A binder at this site had to cover a surface of mixed chemistry. Along its strands, isoleucine and leucine side chains lay among arginines, glutamines and serines, and the adjoining loops added further charges. The problem was to bury the nonpolar patches while giving the polar groups partners to replace the water they lost.

The target was a Planctomycetota protein containing a glycosyl hydrolase family 2 sugar-binding domain, and the sequence used may be just one domain of it: MDRHRIYLRQPWIVSESREGKILQRRFHTPSGLTDRSRVWLILESVPAPADVQLNGRMISLEENRPNGGDQSVYRADITDLLDTSSNLVIIRFHFREASSQFGSVRKGSEELPGVGGKVYLEIWET

The starting binder was an antibody Fv: VH: EVQLVESGGGLIQPGGSLRLSCSASEFTFSNSIMTWVRQAPGKGLEWVSIIFYGGNTNYADSVKGRFSISRDDSRNTLYLQMNSLRAEDTAVYYCAREHLGDDPESVDFALGIWGQGTMVTVSS VL: QSALTQPPSASGSPGQSVTISCTGTRSDVGDYNYLSWYQQHPGKAPKLIISEVSKRPSGVPARFSGSKSGNRASLTVSGLQTEDEADYYCSSYDLWSNKGVFGTGTKVTVL

The predicted pose of the binder on its target:
């Protein structure tokens, strides 16, 4: 099984709502996808996300390995939700008290600003 | 120069249906978030409906269940199907394209390009 | 909910400044930068003049500026000119309901 990762690196647009922190990013659909390709959205080492929205559609994440709170992985198969070209992902975190020590703001960083952790696409060929 | 042109407005009785069209020159709709906005005579602007990349949609509560936004990327055309029309739906209807700002990684949800509008009158 | 609240009118003499307020909730204005301003002359389509609170799209004169503080956004037209006589609308977008909202509108008169 052949797979690779595409990180959704900074910049992310960060805002606060009354219900937590909200992060927004546009991304291009990966090139070279076939009808055997599966694309997973992966949130790694993040607080439990409250809501995730792709292209205006709320999506559900599965949690794979809670390790006593040090490493959390949340994921969804988004293959059938991708546009042919452009996509918009929006993530809200319940946790309003995420430390500003996490997720420093730095262009090109894999780290989510103000939250910490990473978001990437994982492409699987079956 | 990018232009949007609405059509399909007219006079209709309450309970009737109309389909509005919005045609674009010089760009491909498939890469754009599109919005319908209406304005009743002498009144302010009212947000009506949005369509995202990938075809997901949403509606103002006042039209939900009666109106349907769609697009045909092969024809480069946006549609608003309006059913069960009411007198309060009387308005000029504008289509609008998302603003393409300087930051390619984000969407600002502003409406950068507007058509000239098409008038819908719902009256007995 | 909720149209964003704007004063129904504002006026100024040529060369003066006019400031229009746009007041909403925290979820409409305070929490987000998805706030834009539109100018509409009679019988014409609206035109985007400010995006992201304070950014001017290409071709918009520098005399238009935007800002926000708390749940209030402001559009300022400095060096007022006769062609600035128009209706002005603010707008914001709620990410989770995926709905836009417009302000109630302000008619600017140039005296």
């Amino acid at each position: 099984m052949d797979r690779h990762r595409i990180y959704l690196r900074q910049p992310w647009i960060v805002s606060e709502s009354r219900e937590g922190k909200i992060l927004q990013r546009r991304f291009h659909t990966p090139s070279g996808l076939t009808d055997r390709s599966r694309v997973w959205l992966i949130l790694e080492s993040v607080p439990a996300p409250a809501d995730v929205q792709l292209n205006g559609r709320m999506i559900s994440l599965e949690e794979n390995r809670p390790n006593g709170g040090d490493q959390s992985v949340y994921r969804a198969d988004i293959t059938d939700l991708l546009d042919t070209s452009s996509n918009l992902v929006i993530i809200r975190f319940h946790f309003r008290e995420a430390s500003s020590q996490f997720g420093s703001v730095r262009k090109g960083s894999e780290e989510l600003p103000g939250v910490g952790g990473k978001v990437y696409l994982e492409i699987w060929e079956t | 120069e990018v232009q949007l042109v609405e059509s399909g407005g007219g006079l209709i009785q309450p309970g009737g249906s109309l389909r509005l069209s919005c045609s674009a020159s010089e760009f491909t709709f498939s890469n754009s978030i599109m919005t319908w906005v209406r304005q009743a005579p002498g009144k302010g602007l009212e947000w009506v409906s949005i369509i995202f990349y990938g075809g997901n949609t949403n509606y103002a509560d006042s039209v939900k269940g009666r109106f349907s936004i769609s697009r045909d990327d092969s024809r480069n055309t946006l549609y608003l199907q309006m059913n069960s029309l009411r007198a309060e739906d009387t308005a000029v209807y504008y289509c609008a394209r998302e603003h393409l700002g300087d930051d390619p990684e984000s969407v600002d949800f502003a409406l950068g390009i507007w058509g000239q509008g098409t008038m819908v009158t719902v009256s007995s | 909910q909720s149209a964003l609240t704007q004063p129904p009118s504002a006026s100024g003499s040529p060369g003066q400044s006019v400031t229009i307020s746009c007041t909403g909730t925290r979820s409409d204005v305070g929490d987000y930068n998805y706030l834009s301003w539109y100018q509409q002359h009679p019988g014409k389509a609206p035109k985007l003049i400010i995006s992201e609170v304070s950014k001017r799209p290409s071709g918009v004169p520098a005399r238009f500026s935007g800002s926000k503080s708390g749940n209030r956004a402001s559009l300022t037209v400095s060096g007022l000119q006769t062609e600035d006589e128009a209706d002005y609308y603010c707008s914001s977008y709620d990410l989770w309901s995926n709905k836009g909202v417009f302000g109630t509108g302000t008619k600017v008169t140039v005296l």

All structures were models, and every effect on binding was computed from them rather than measured. Residues are numbered sequentially along each chain, not by an antibody convention. Each step made a single replacement in the parent sequence, the best design up to that point, and was compared with it.

## Step 1: Light-chain Tyr34

Light-chain Y34N, in CDR-L1, was predicted to strengthen binding. Both tyrosine and asparagine hydrogen-bonded to target Gln24, but asparagine did so with a much smaller side chain. Nearby, light-chain Asn33 gained a hydrogen bond to the backbone of target Val14, while heavy-chain Asp103 and Val107 settled against target Pro11 and Arg26, respectively. Removing the ring may have let the loops sit closer. This variant became the parent sequence.

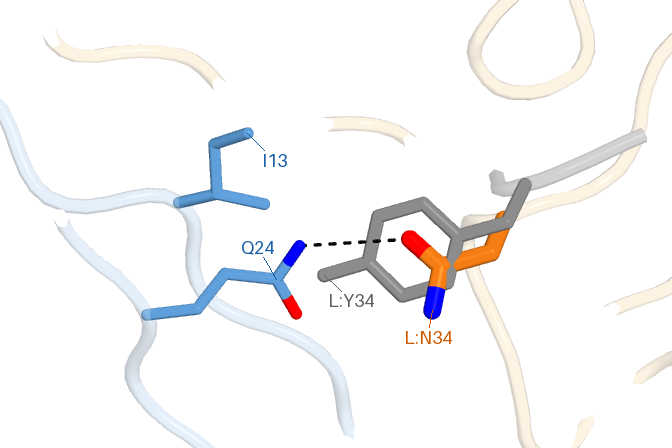
Light-chain Y34N near target Ile13 and Gln24, with the old side chain in gray, the new one in orange and target residues in blue. These views use one predicted model apiece and draw its polar contacts as dashes; the description keeps to bonds found in a majority of the models.

## Step 2: Heavy-chain Asn31

Heavy-chain N31Q, in CDR-H1, left predicted affinity about the same. Asparagine had hydrogen-bonded to Ser85 in a target loop, whereas the longer glutamine simply rested against it. That bond apparently contributed little, and Asn31 stayed.

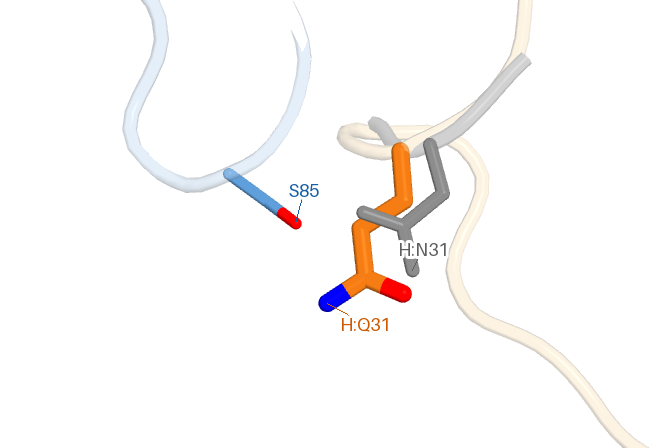
Heavy-chain N31Q beside target Ser85.

## Step 3: Heavy-chain Asn56

In CDR-H2, heavy-chain N56T was predicted to be harmless but no help. Threonine preserved the hydrogen bond to the backbone of target Asn55 and traded contact with target Arg57 for contact with Gly56. Either small polar side chain seemed to serve, and the parent sequence was kept.

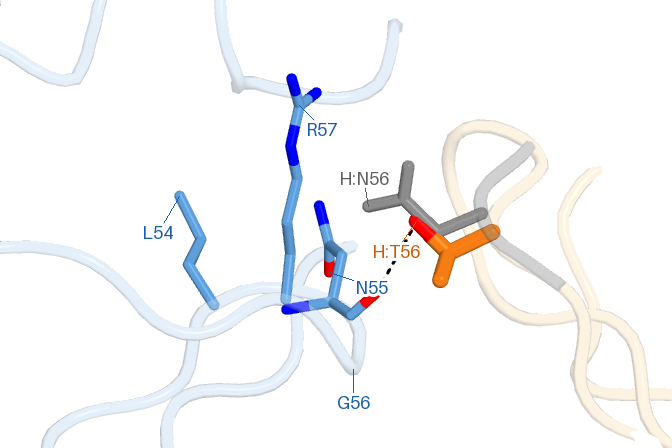
Heavy-chain N56T with target Leu54, Asn55, Gly56 and Arg57.

## Step 4: Heavy-chain Ser106

Predicted affinity rose with heavy-chain S106T, in CDR-H3. Serine had touched only target Ile13, while threonine also reached Pro11 and Trp12 in the adjoining loop. Threonine adds a methyl group while keeping the hydroxyl, and that extra carbon probably suited this nonpolar patch. The replacement was carried forward.

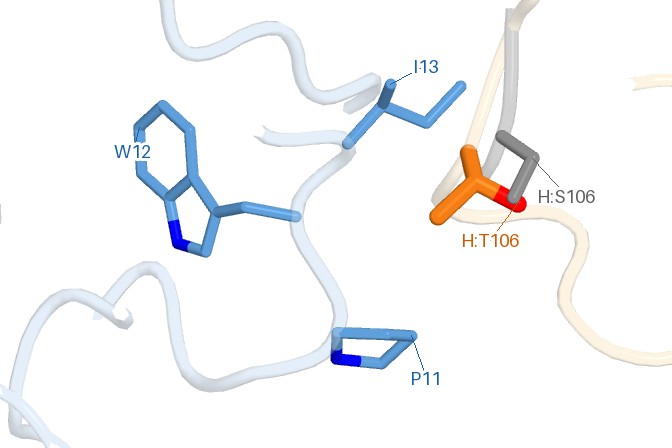
Heavy-chain S106T with target Pro11, Trp12 and Ile13.

## Step 5: Heavy-chain Pro104

Heavy-chain P104W, also in CDR-H3, outperformed the parent sequence in silico. The backbone hydrogen bond to target Arg26 survived, and the indole now lay along target Arg26, Phe27 and His28. A broad aromatic ring suits the flat groups of arginine and histidine, so this added coverage likely explained the gain.

Elsewhere, heavy-chain Thr106 lost touch with target Trp12, and light-chain Trp96 with target Ile90. A potentially repulsive approach between light-chain Arg26 and target Arg18 also disappeared. Trp104 joined the parent sequence.

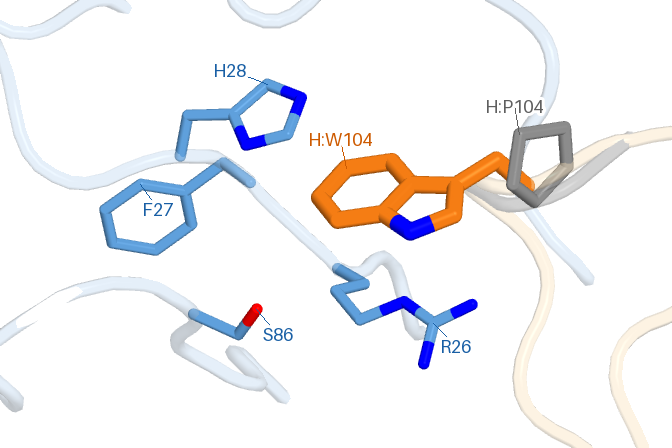
Heavy-chain P104W with target Arg26, Phe27, His28 and Ser86.

## Step 6: Light-chain Glu52

Light-chain E52L, in CDR-L2, ranked level with the parent sequence. Glutamate and leucine both leaned on target Ile13, and light-chain Trp96 regained its contact with target Ile90. Leucine might seem the better match for isoleucine, but glutamate's methylene groups may already have supplied the useful contact. Glu52 was retained.

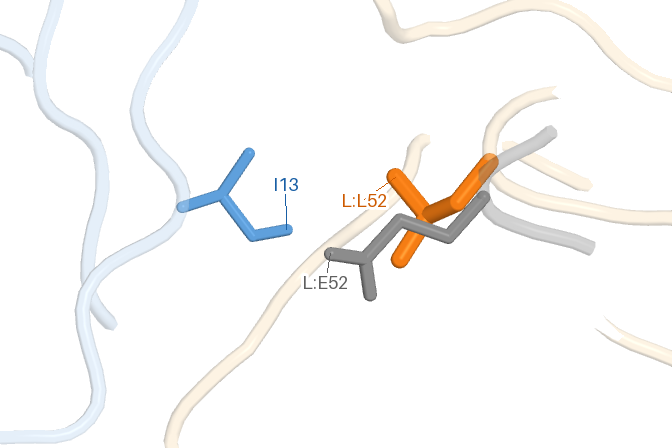
Light-chain E52L next to target Ile13.

## Step 7: Light-chain Asp94

Light-chain D94N, in CDR-L3, was predicted to be neutral. Neither residue made a lasting contact with the target, so removing the charge probably mattered little to the interface. The replacement was dropped.

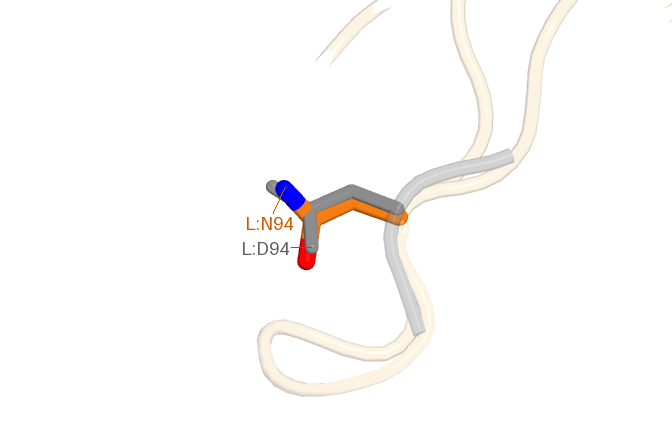
Light-chain D94N, with no target residue near enough to be drawn.

## Step 8: Light-chain Ser27

Predicted affinity held steady with light-chain S27Y, in CDR-L1. Serine had no persistent partner, and even tyrosine only grazed target Glu19, while light-chain Arg26 again approached the similarly charged target Arg18. The ring seemed to find too little surface to cover and was not adopted.

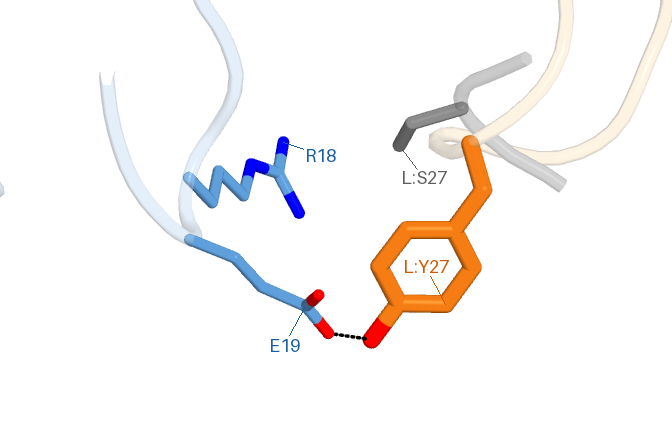
Light-chain S27Y near target Arg18 and Glu19.

## Step 9: Heavy-chain Leu100

Heavy-chain L100M, in CDR-H3, ranked neither better nor worse. Flexible methionine made fuller contact with target Arg26, which leucine had only brushed. That arginine was already well surrounded, perhaps leaving little to gain, and the two arginines noted in step 8 again drew close. Leu100 remained.

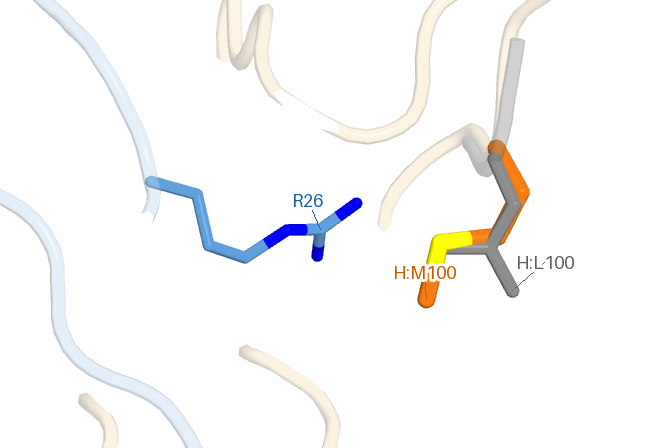
Heavy-chain L100M beside target Arg26.

## Step 10: Light-chain Asn33

With light-chain N33H, in CDR-L1, predicted affinity was essentially unchanged. Histidine kept the backbone hydrogen bond to target Ser15 and laid its ring against that residue, but lost asparagine's bond to the backbone of target Val14. The gain and loss may have cancelled, and the parent sequence stood.

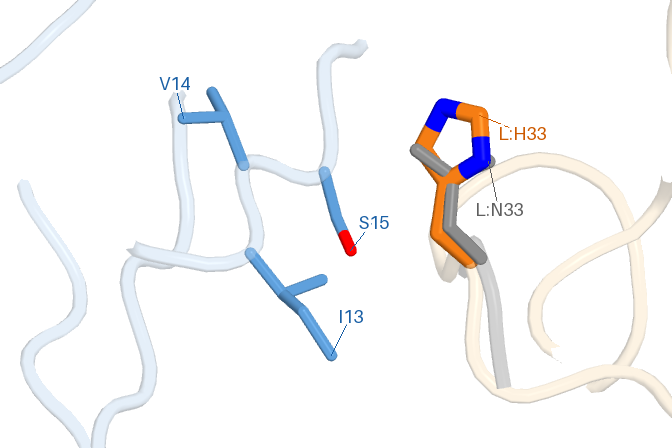
Light-chain N33H with target Ile13, Val14 and Ser15.

## Step 11: Heavy-chain Ile33

Heavy-chain I33S, in CDR-H1, was predicted to weaken binding greatly. Isoleucine had made only glancing contact with target Leu88, and serine made no steady contact at all. The more telling losses were indirect: heavy-chain Tyr53 gave up its hydrogen bond to target Arg26, and heavy-chain Val107 came away from Leu88.

New hydrogen bonds from heavy-chain Asn31 to target Arg26 and Ser85, and contact between heavy-chain Trp104 and target Ser86, did not compensate. The bulk of Ile33 probably held neighbouring binder residues in place, a role easily missed when only direct contacts are inspected. Serine was rejected.

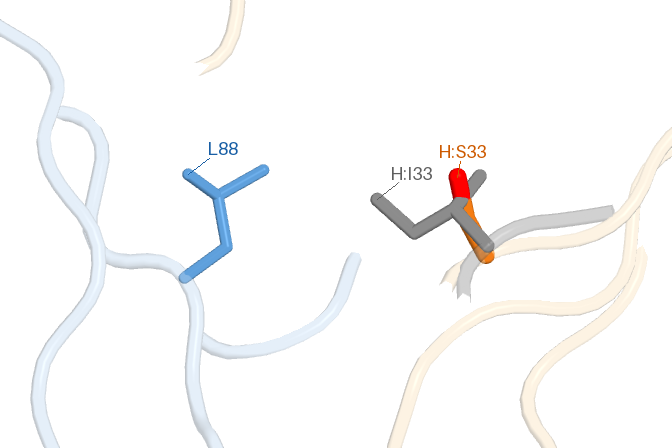
Heavy-chain I33S near target Leu88.

## Step 12: Heavy-chain Trp104

Predicted affinity fell with heavy-chain W104E. Glutamate kept the backbone hydrogen bond but lost the ring's contacts with target Arg26, Phe27 and His28. Despite its opposite charge, it formed no salt bridge with Arg26, and the existing one from heavy-chain Glu98 disappeared. Proline, tryptophan and glutamate all made the backbone bond, which pointed to aromatic coverage as tryptophan's advantage. Trp104 was kept.

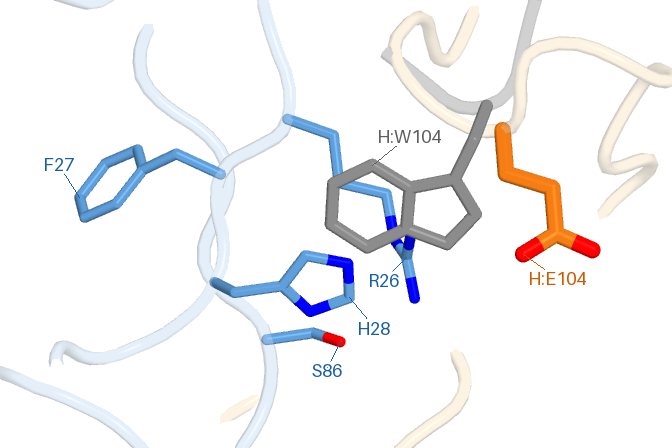
Heavy-chain W104E with target Arg26, Phe27, His28 and Ser86.

## Step 13: Heavy-chain Phe52

Heavy-chain F52M, in CDR-H2, performed like the parent sequence in silico. Phenylalanine had rested on target Asn55 and Gly56, whereas methionine only skimmed these residues and Leu88. Light-chain Leu95 also lost contact with target Ile22. The contacts did not explain why this looser fit carried no clear cost, and Phe52 stayed.

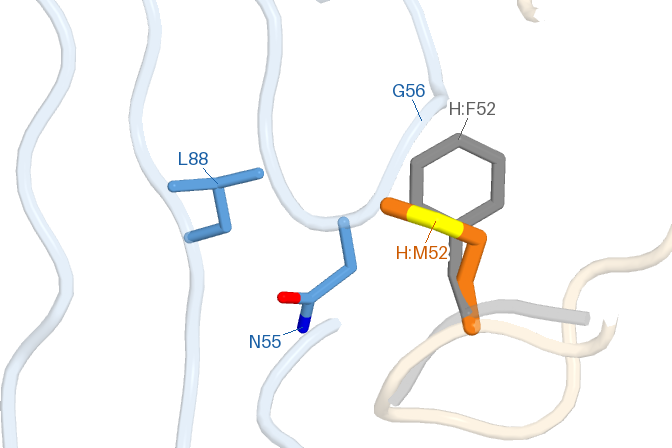
Heavy-chain F52M with target Asn55, Gly56 and Leu88.

## Step 14: Heavy-chain Asp103

Heavy-chain D103L, in CDR-H3, made no clear difference to predicted binding. Leucine maintained contact with target Pro11 but could not keep aspartate's salt bridge to target Lys107. Salt bridges often yield little net energy because both charges must shed water, and leucine's nonpolar surface may have offset the loss. It was not carried forward.

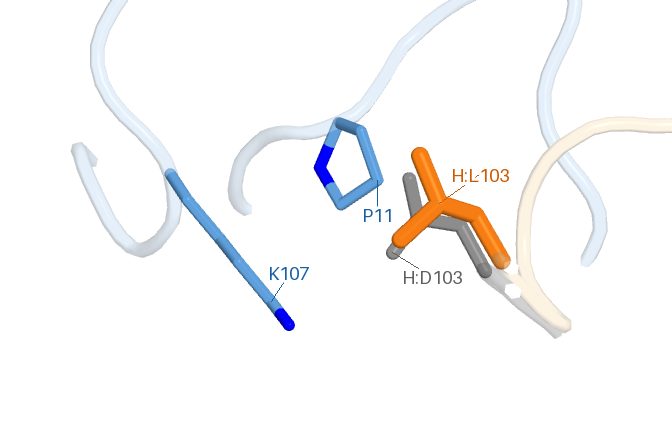
Heavy-chain D103L with target Pro11 and Lys107.

## Step 15: Heavy-chain Tyr53

Heavy-chain Y53F, in CDR-H2, was predicted to be harmful. Phenylalanine lay against the same target residues as tyrosine, namely Arg26, Asp83, Ser86, Asn87 and Leu88, but lacked the hydroxyl that hydrogen-bonded to Arg26. Light-chain Arg26 also neared target Arg18, though that had been tolerated in steps 8 and 9. The missing hydrogen bond was therefore the likeliest cause, and Tyr53 was retained.

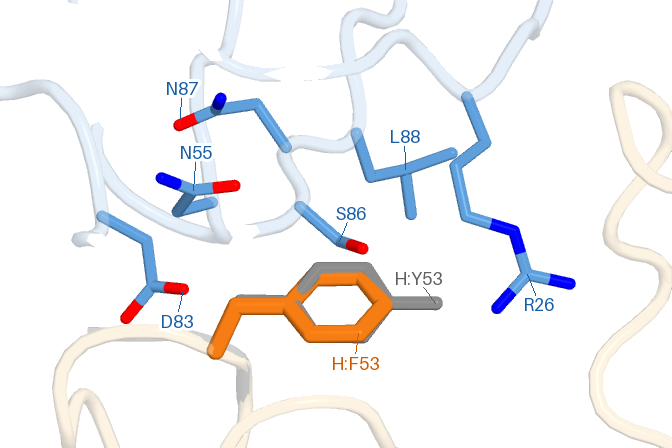
Heavy-chain Y53F among target Arg26, Asn55, Asp83, Ser86, Asn87 and Leu88.

## Step 16: Light-chain Ser27

Light-chain S27A ranked about the same as the parent sequence. Like serine, alanine had no stable contact with the target. Together with step 8, this suggested that side-chain size mattered little at this peripheral position. Serine stayed.

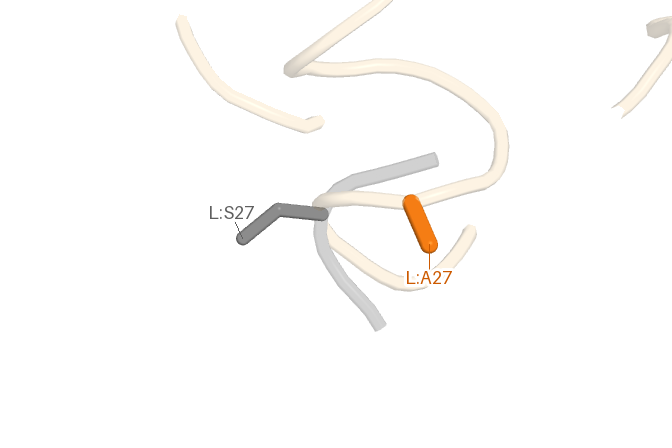
Light-chain S27A, with the old binder laid onto the new pose and no target residue close enough to be drawn.

## Step 17: Heavy-chain Gly54

Heavy-chain G54R, in CDR-H2, left predicted affinity much as it was. Arginine preserved glycine's backbone hydrogen bond to target Asp83, spread over target Asn55, Leu81, Leu82 and Asp83, and hydrogen-bonded to the backbone of target Asp80 and Leu82. Heavy-chain Thr57 also gained a backbone hydrogen bond to target Arg57. The cost of immobilizing and desolvating a long charged side chain may have consumed these gains. Gly54 was kept.

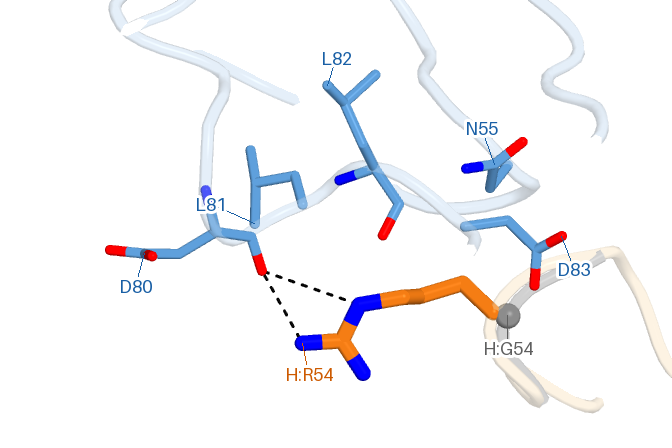
Heavy-chain G54R with target Asn55, Asp80, Leu81, Leu82 and Asp83.

## The resulting design

The best design combined light-chain Y34N with heavy-chain P104W/S106T. It ranked far better in silico than the starting antibody, and its interface was modelled with confidence.

Final sequence: VH: EVQLVESGGGLIQPGGSLRLSCSASEFTFSNSIMTWVRQAPGKGLEWVSIIFYGGNTNYADSVKGRFSISRDDSRNTLYLQMNSLRAEDTAVYYCAREHLGDDWETVDFALGIWGQGTMVTVSS VL: QSALTQPPSASGSPGQSVTISCTGTRSDVGDYNNLSWYQQHPGKAPKLIISEVSKRPSGVPARFSGSKSGNRASLTVSGLQTEDEADYYCSSYDLWSNKGVFGTGTKVTVL

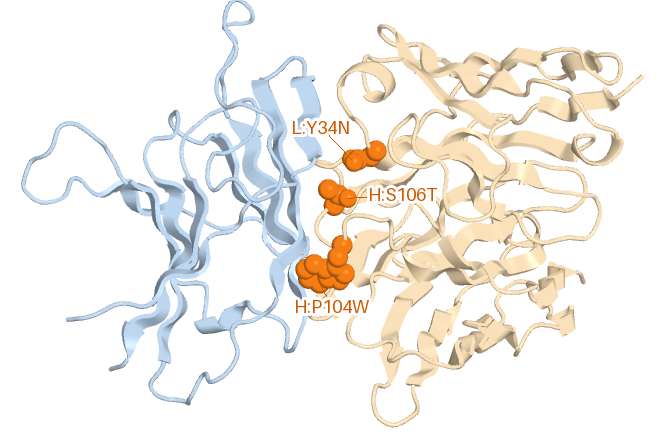
The whole final complex, with the target in pale blue, the binder in pale orange and the side chains that differ from the start as orange spheres.

## What this target wanted

The predictions favored a binder organized around target Arg26. Heavy-chain position 53 needed tyrosine's hydroxyl as well as its ring, and position 104 did best with a broad aromatic side chain extending over target Phe27 and His28. Heavy-chain Glu98 supplied a salt bridge to the arginine, while the backbone of Trp104, Glu105 and Val107 hydrogen-bonded to its strand. Behind these contacts, heavy-chain position 33 appeared to need a bulky nonpolar residue near target Leu88.

Elsewhere, the models preferred threonine to serine at heavy-chain position 106, against target Pro11 and Ile13, and a compact hydrogen-bonding amide at light-chain position 34, facing target Gln24. Light-chain Leu95 and Trp96 covered the patch around target Ile22, Met58, Ile90 and Arg92, although neither was varied.

The predictions argued against shrinking heavy-chain Ile33 to serine, removing the hydroxyl of Tyr53, or exchanging the ring of Trp104 for a negative charge. They also gave no reason to add contacts for their own sake, since arginine at heavy-chain position 54 and methionine at position 100 touched more of the target without raising predicted affinity.